Target, a bacterial PIG-L family deacetylase: MKILCVIAHPDDETLGCGGTMVRLVAEGHPVRVLLALRRSDPRGVEYWGTILQDFHRAAEVIGFEPVVSQPMVEERVADAGVRELHDVVLPHVEWADTVLTHWPGDVHQVHRTVARSVEIATRPFRRRRNVYSFEVPTSTDQAFGPAFVPHMYVVLEEEQAEVKVEAMGCYSTESAPGRTPEDLRRRMQVRGAEIGVRYAETFAVQRQFM

Starting antibody Fv (heavy chain H: and light chain L:, each numbered sequentially; target residues take no prefix): VH: QVQLQQSGPGLVKPSGTLSLTCAVSGASIDLNNIWSWVRQSPGRGLEWIGGIVDPRSPNYSPSLKSRVTMSVDQPKNQFSLHLTSVTAADTAVYYCARDEFKGDYWGQGTLVTVSS VL: DIQLTQSPSSLSVSVGDRVTITCRASQAIYYLLAWYQQKPGKAPKLLLYAANKLQSGVPSRFSGSGSGTDFTLTISSLQPEDFATYYCQHLGALQFFGGGTKVEIK

This is the structural model for those sequences.
């Protein structure tokens, strides 16, 4: 099964579905993470080389294929509309059987634009694909609404949960409250407790076909 | 098959500039890999010089940062190393590499001697 | 700056021996560590990446363990082709090598 994860920013893939990707890779599924956005502000450009290298290192830890699109879309353009992002995302959606992306009700404008681009690219008139939204700590959970509601639980072994936490360590940016190693474990444990297991990651089902 | 072919002079005068080029075949230099320079002094260990993912923002070893520049020539599919103000301590075998976990590719190595 | 301290700096061993080489980082580097083998006159060869993942084509007698600051390369039963120098490398945004461990015939 070919899995595509579409993210707005480096680290979203690990925060949202890092443990799930570890499990899927271990089960022999090709997992691709698409990064199509870049920042054009002066501070963003200076920082970009480091963050992009961190993305490639997280890929090494988790085992996903990192894909930086050609061309990239400027984040300011994505703030204004979805068209350019859709055009970059579509070829990768055509490769995939299952697509993971942001919650469309996320507080962050660009996360919503990424989710919208996937929604359009996965319209079933092309090909039916399963589409799931992940949650990003301290972003998805800070929206007024509609709230993320888990529909699908991916059960994680302790090792898989720990690899997610370790992969977040690849990102050289400081951990903020809500994203520390202890916070990430706690969030996976809360989701696990909802279904009587130690660790889980959760998804909202946007499309699922049988 | 990915191949890295190095070129550049093997002898540089003190205070001069060391310049090496790595030509890549079998893959494109793009934002999907880390492209690196590494050196090894005779009888010493390996030293990372720098790496590029985004040519706009290369990453350099802190000890060499003031003297090193790396660049990409996208049309020629080549990346280059320039090290200024060289001394005898810069005498080493220089390697280019694609620094990636799924396919470790190295150039053939170039001995660069800094001597009068 | 991250410093990697390899130990021992050299080993005299026999074919069939279990060999253990350690690499200690001055601060946490999680799984961002690779192990290389180098023979004289050749470029280094990647053995393990992400601390414990075996590169394609590398024999299963090589294994890695550790995370954070303390890492180990193990050769379970040394073969004649395993006499070489071994390096650990940190693979973050800035990259650092250990000083190397020479494994030579007793």
């Amino acid at each position: 099964m070919k899995i595509l994860c579409v993210i707005a920013h480096p680290d979203d893939e690990t925060l949202g579905c890092g443990g799930t990707m570890v499990r899927l890779v271990a089960e022999g599924h090709p997992v691709r993470v698409l990064l199509a956005l870049r920042r054009s502000d002066p501070r963003g450009v200076e920082y970009w080389g480091t963050i992009l290298q961190d993305f490639h290192r997280a890929a090494e830890v988790i085992g996903f294929e990192p894909v930086v699109s050609q061309p990239m879309v400027e984040e300011r353009v994505a703030d204004a509309g979805v068209r350019e992002l859709h055009d970059v995302v579509l070829p990768h959606v055509e490769w995939a059987d299952t697509v993971l992306t942001h919650w469309p009700g996320d507080v962050h404008q660009v996360h919503r634009t990424v989710a919208r681009s996937v929604e359009i690219a996965t319209r079933p008139f092309r090909r039916r694909r399963n589409v799931y939204s992940f949650e990003v700590p301290t972003s998805t959970d800070q929206a007024f609404g509609p709230a993320f509601v888990p529909h699908m639980y991916v059960v994680l072994e302790e090792e898989q949960a720990e690899v997610k936490v370790e992969a977040m360590g690849c990102y050289s940016t400081e951990s903020a409250p809500g994203r520390t190693p202890e916070d990430l474990r706690r969030r996976m444990q809360v989701r696990g407790a909802e279904i009587g297991v130690r660790y889980a990651e959760t998804f909202a089902v946007q499309r699922q076909f049988m | 098959q990915v191949q890295l072919q190095q070129s550049g002079p093997g002898l540089v005068k003190p205070s001069g500039t060391l310049s090496l080029t790595c030509a890549v075949s079998g893959a494109s230099i793009d934002l999907n890999n880390i492209w690196s320079w590494v050196r090894q002094s005779p009888g010493r260990g390996l030293e990372w010089i720098g790496g590029i993912v985004d040519p706009r923002s290369p990453n350099y070893s802190p000890s060499l940062k003031s003297r090193v520049t790396m660049s990409v020539d996208q049309p020629k599919n080549q990346f280059s190393l320039h090290l200024t103000s060289v001394t005898a301590a810069d005498t080493a075998v220089y390697y280019c590499a694609r620094d990636e976990f799924k396919g470790d590719y190295w150039g053939q190595g170039t001995l660069v001697t800094v001597s009068s | 700056d991250i410093q990697l301290t390899q130990s021992p700096s050299s080993l005299s061993v026999s074919v069939g021996d279990r060999v253990t080489i350690t690499c200690r980082a001055s601060q946490a580097i999680y799984y961002l560590l690779a192990w290389y083998q180098q023979k004289p006159g050749k470029a280094p060869k990647l053995l393990l990446y992400a601390a414990n993942k075996l590169q394609s084509g590398v024999p299963s007698r090589f294994s890695g363990s550790g995370s954070g600051t303390d890492f180990t390369l193990t050769i379970s039963s040394l073969q004649p082709e395993d006499f070489a120098t071994y390096y650990c490398q940190h693979l973050g945004a800035l990259q650092f090598f250990g000083g190397g461990t020479k494994v030579e015939i007793k």

Nothing here is measured: all structures and effects on binding are computed predictions.

Step 1 combines H:L31R, L:Y31W and L:G92D, which, per the model, probably impair recognition of the target severely. In the starting design, H:L31 in CDR-H1 rests against V68 and M72, and its backbone hydrogen-bonds to H56. L:Y31 in CDR-L1 lies on V61 and E166, and the backbone of L:G92 in CDR-L3 bonds to Q53. The variant cannot be placed reliably, so its contacts are unknown. Charge on a hydrophobic patch, a larger ring or lost glycine flexibility could each be responsible. The starting design remains the incumbent.

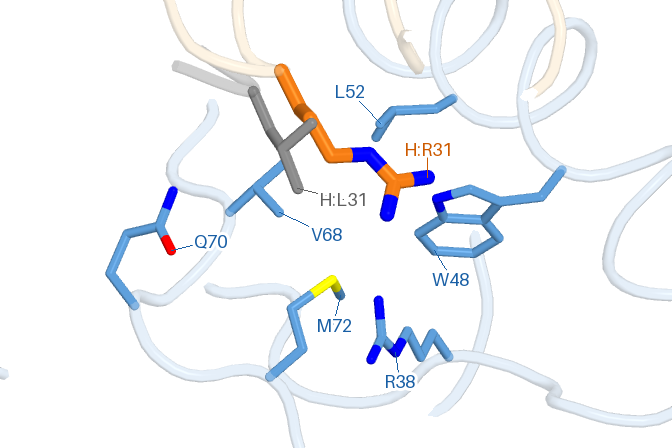
H:L31R overlaid on the earlier pose near V68, Q70 and M72, with the old side chain gray, the new one orange and target residues blue. The close-ups each come from a single predicted structure, whose polar contacts are dashed; the text counts only contacts that most of the models share.

For step 2, consider L:Y31R with L:A50V. Relative to the incumbent, predicted affinity is raised. L:R31 still lies against E166 and now forms a salt bridge with it, which tyrosine cannot do. In CDR-L2, L:A50 only grazes E60 and V61, whereas the larger valine settles against both. Charge pairing and better filling are both plausible contributors, and this step does not separate them. The double mutant becomes the incumbent.

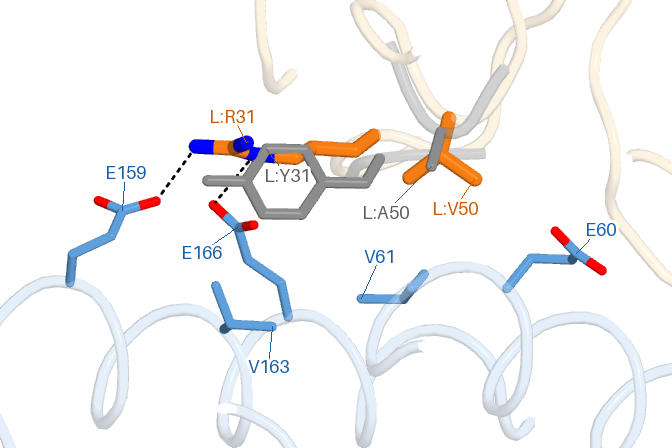
L:Y31R and L:A50V with E60, V61, V163 and E166.

In step 3, the L:Y49Q, L:A93V variant is predicted to bind less tightly than the incumbent. Framework residue L:Y49 only skims E60, and glutamine makes fuller contact. In CDR-L3, however, alanine's packing against T50 gives way to valine's glancing contacts with T50, Q53, D54 and S172. L:K53 also loses its hydrogen bond to the E60 backbone, among other shifts. The cost cannot be assigned to either mutation, and both are dropped.

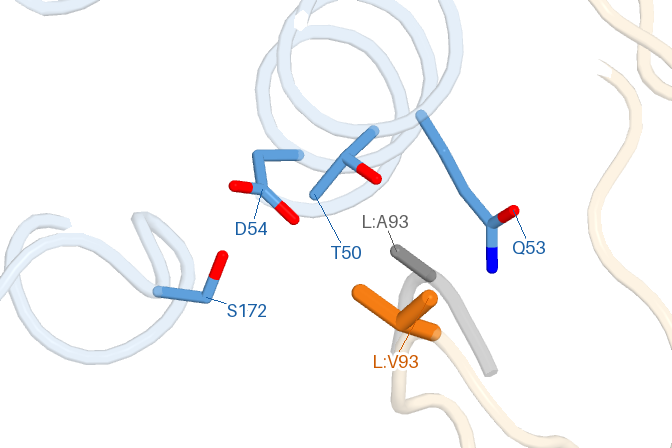
L:A93V among T50, Q53, D54 and S172.

Step 4 enters L:L32A, with a strongly unfavorable predicted effect on binding. This CDR-L1 leucine leans on C170, while alanine makes no lasting contact with the target. Across the interface, H:I34 and H:V53 lose contact with H56, although H:F101 gains it. Because this is a single mutation, the loss traces to L:32, where the leucine's hydrophobic bulk probably helps seat the light chain. Leucine stays.

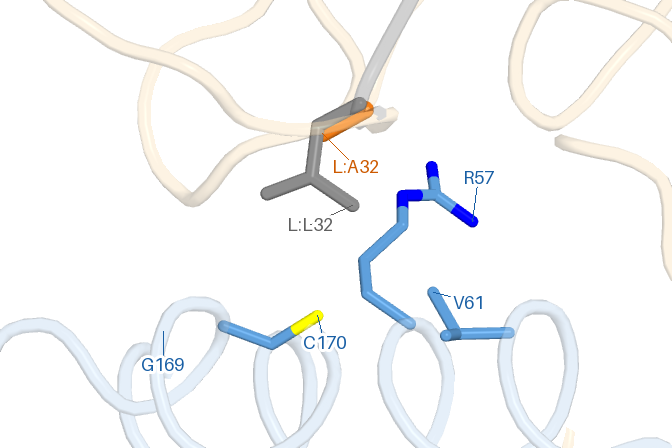
L:L32A beside R57, V61, G169 and C170.

Step 5 tries H:R56S, which ties with the incumbent on predicted affinity. The CDR-H2 arginine lies against R38, putting positive charges close together. Serine removes that pairing and hydrogen-bonds to R38 instead. Meanwhile H:L31 reaches Q70, but H:S57 and L:K53 lose bonds to the backbones of V45 and E60, respectively. These changes may cancel, or the repulsion may be mild to begin with. The incumbent stands.

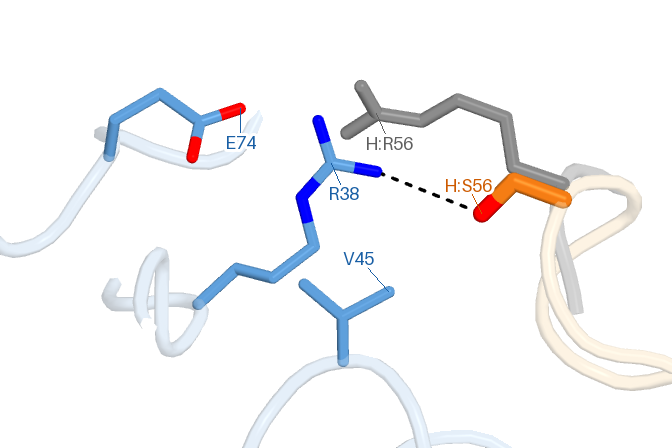
H:R56S near R38, V45 and E74.

Following H:R56Y, L:Y49N and L:A93S in step 6, modelled binding is reduced. H:Y56 removes the like-charge pairing but scarcely reaches R38. L:N49 hydrogen-bonds to E60, and L:S93 trades alanine's contact with T50 for a bond to S172. These contacts do not explain the decline, though new hydrogen bonds need not repay the cost of stripping water from polar groups. As in step 3, L:49 and L:93 change together, so neither is singled out. Nothing carries forward.

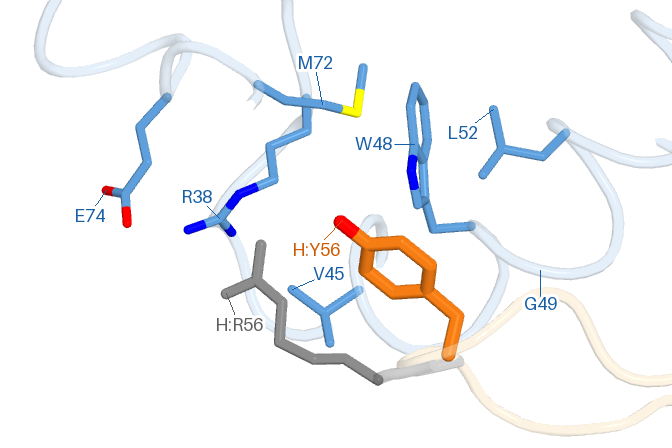
H:R56Y with R38, V45, W48 and neighboring target residues.

In step 7, per the model, H:D99T probably leaves recognition of the target intact. The CDR-H3 aspartate forms a salt bridge with R57, while threonine has no persistent target contact. Elsewhere, H:S57 gains contacts with E46 and G49, and H:N59 loses its bond to Q53. The salt bridge appears to contribute little on balance. The incumbent is unchanged.

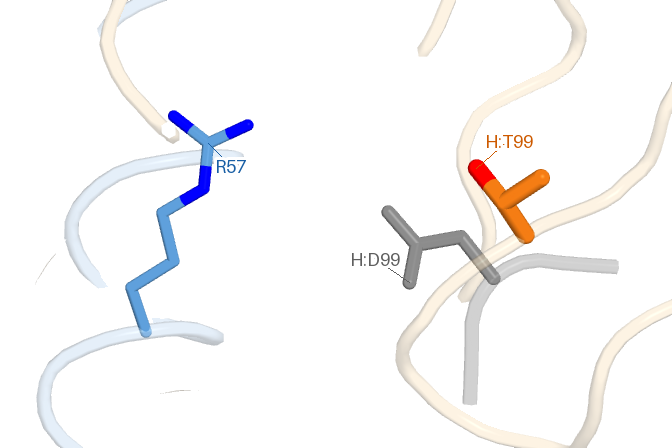
H:D99T opposite R57.

For step 8, consider H:W35Q. Predicted affinity is raised over the incumbent's. Neither side chain at this CDR-H1 position holds a contact with the target, so the effect is presumably indirect. H:F101 in CDR-H3 now meets F64 and E65, and H:N32 packs against V68. H:I34 and H:V53 leave H56, and H:R56 stops pressing on R38. Removing the bulky tryptophan may let the heavy-chain loops settle differently. This variant is the new incumbent.

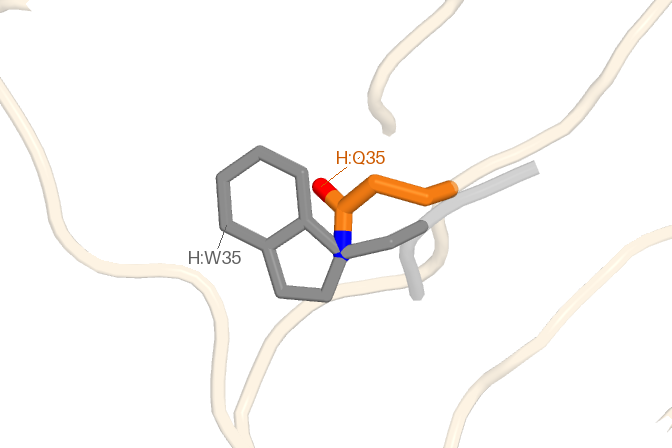
H:W35Q, with no target residue near enough to draw.

In step 9, the H:N33S variant is expected to bind about as tightly as the incumbent. The CDR-H1 asparagine has no stable target contact, and serine merely brushes H56. Exchanging small polar residues that hardly engage the target plausibly changes little. Asparagine is retained.

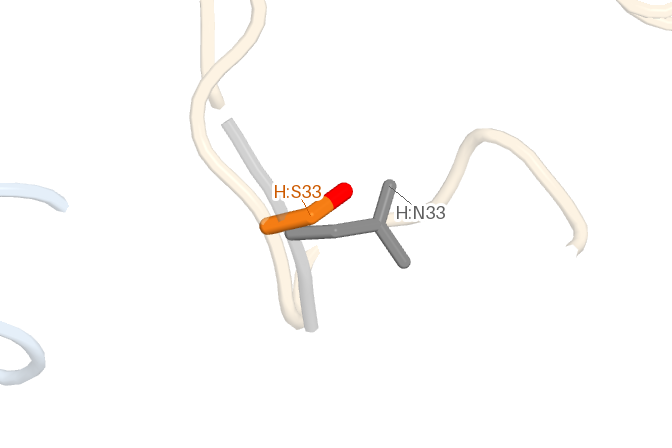
H:N33S, with no target residue within drawing range.

Step 10 enters H:D104H, with a neutral predicted effect on binding. Neither residue at this CDR-H3 position engages the target consistently. H:V53 regains H56, and H:D99 no longer sits close to the like-charged E60, but these shifts bring no net benefit. The mutation is not adopted here.

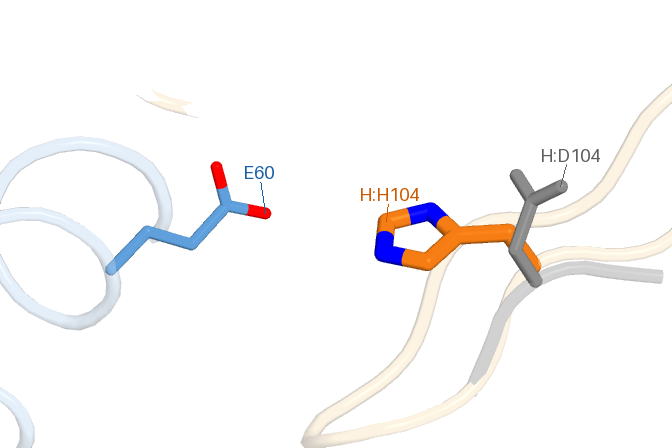
H:D104H in relation to E60.

Step 11 tries L:A93F, which draws level with the incumbent on predicted affinity. Alanine now makes only faint contact with Q53. Phenylalanine spreads against T50 and S172, and its backbone bonds to Q53. There is evidently room for a ring, so size alone is an unlikely explanation for step 3, but the added contact earns nothing. Alanine stays.

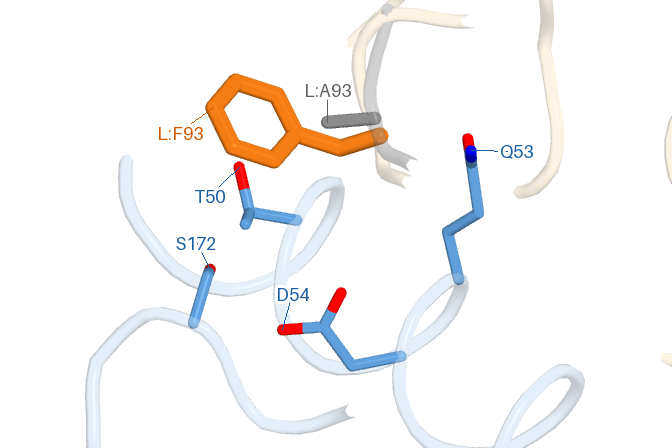
L:A93F with T50, Q53, D54 and S172.

Following H:D99S in step 12, modelled binding is essentially unaltered. In the current incumbent, the aspartate pairs with R57 but also lies near E60. Serine only grazes both, giving up attraction and repulsion together, which may explain the tie. H:V53 picks up H56 while L:Y49 loses E60. The incumbent is kept.

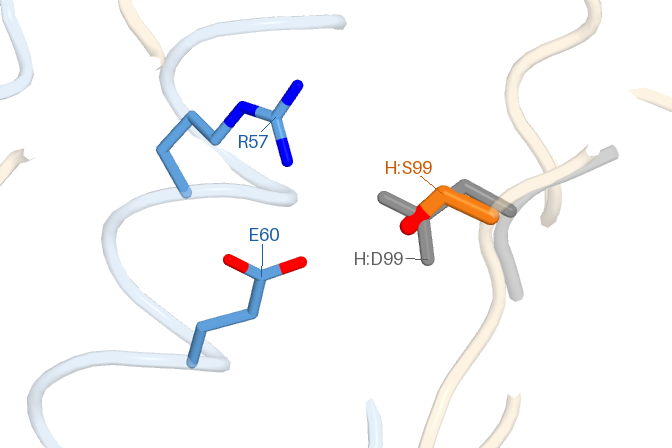
H:D99S near R57 and E60.

In step 13, per the model, H:D99V probably preserves recognition of the target. Valine also gives up the salt bridge and is only marginally in contact with R57 and E60. H:N59 gains a bond to T50 and the L:A93 backbone one to Q53, while H:R56 leaves V45. Threonine, serine and valine all tie with aspartate, suggesting that H:99 needs neither charge nor polarity. The incumbent holds.

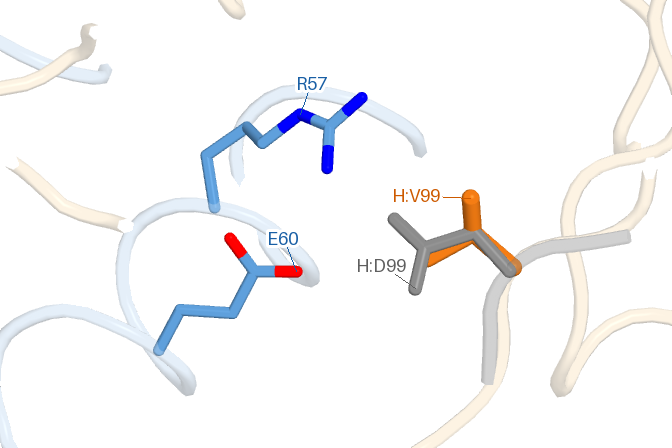
H:D99V near R57 and E60.

For step 14, consider H:N32Q, H:N59D and L:L32I together. Predicted affinity is sharply lowered. H:Q32 keeps asparagine's packing and hydrogen bond to the V68 backbone, and adds a bond to S69. L:I32 touches R57 and C170, as leucine does. In CDR-H2, however, H:D59 loses asparagine's bond to Q53 and only skirts G49 and T50, and the L:G92 backbone also releases Q53. Losing hold of Q53 is a plausible cause, but H:N59 loses that bond harmlessly in step 7, and the altered shapes at H:32 and L:32 may matter too. All three mutations are discarded.

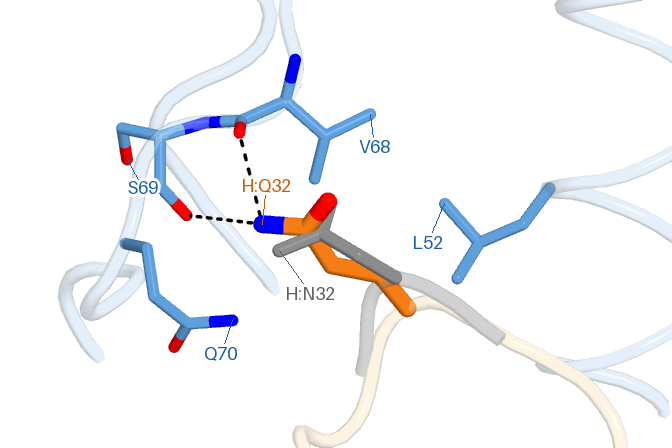
H:N32Q near L52, V68, S69 and Q70, with the old binder overlaid on the new pose.

In step 15, the variant carrying H:N59F, H:D104H and L:L91R is predicted to bind more tightly than the incumbent. H:F59 replaces the hydrogen bond to Q53 with ring packing against G49 and Q53, where a side-chain-free glycine offers a flat patch of helix. L:R91 in CDR-L3 keeps leucine's packing and backbone bond to R57 and adds a salt bridge to E60, which may outweigh the nearby positive charge of R57. L:Q95 and the L:A93 backbone now bond to Q53, and H:I34 returns to H56, although L:L32 loses R57. H:H104 stays off the target and is neutral alone in step 10, so the gain probably comes from one or both of the other mutations. All three are kept.

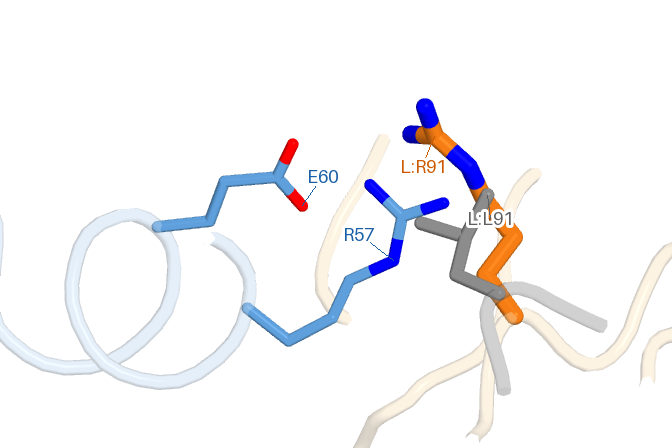
L:L91R alongside R57 and E60.

The best design carries H:W35Q, H:N59F, H:D104H, L:Y31R, L:A50V and L:L91R. Its interface is modelled with confidence, and its predicted binding is far stronger than that of the starting design.

Final sequences: VH: QVQLQQSGPGLVKPSGTLSLTCAVSGASIDLNNIQSWVRQSPGRGLEWIGGIVDPRSPFYSPSLKSRVTMSVDQPKNQFSLHLTSVTAADTAVYYCARDEFKGHYWGQGTLVTVSS VL: DIQLTQSPSSLSVSVGDRVTITCRASQAIYRLLAWYQQKPGKAPKLLLYVANKLQSGVPSRFSGSGSGTDFTLTISSLQPEDFATYYCQHRGALQFFGGGTKVEIK

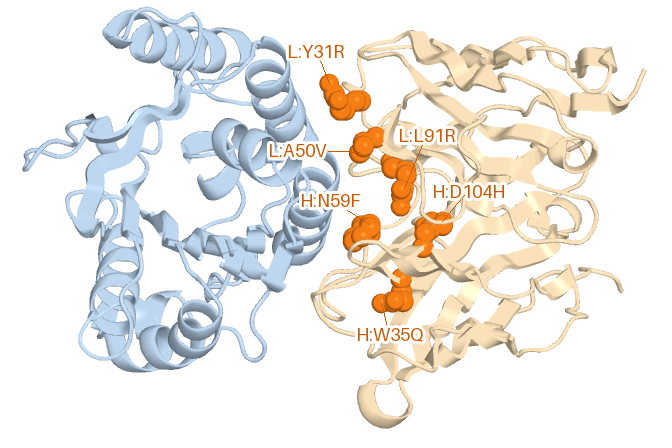
The whole final complex, with the target pale blue, the binder pale orange and side chains that differ from the start as orange spheres.

The predictions favor a binder that grips the target helix bearing Q53, H56, R57 and E60, along with the surfaces on either side. The clearest side-chain preference is leucine at L:32, against C170. Arginines at L:31 and L:91 pair with E166 and E60, while valine at L:50 covers E60 and V61 and phenylalanine at H:59 covers G49 and Q53, though each arrives with other mutations. CDR-L3 supplies hydrogen bonds to Q53, largely through its backbone. H:L31 and H:N32 hold the V68 region with hydrophobic packing and a polar bond. Glutamine is preferred to tryptophan at H:35, possibly because it lets H:F101 reach F64 and E65.

The predictions argue against trimming L:32 to alanine and, less specifically, against combinations that disturb H:L31 and L:G92, replace L:Y49 and L:A93 together, or weaken the hold on Q53. H:99 tolerates small uncharged residues, and the single substitutions at H:33, H:56, H:104 and L:93 change little. An extra contact or the removal of a like-charge pair does not by itself ensure tighter predicted binding.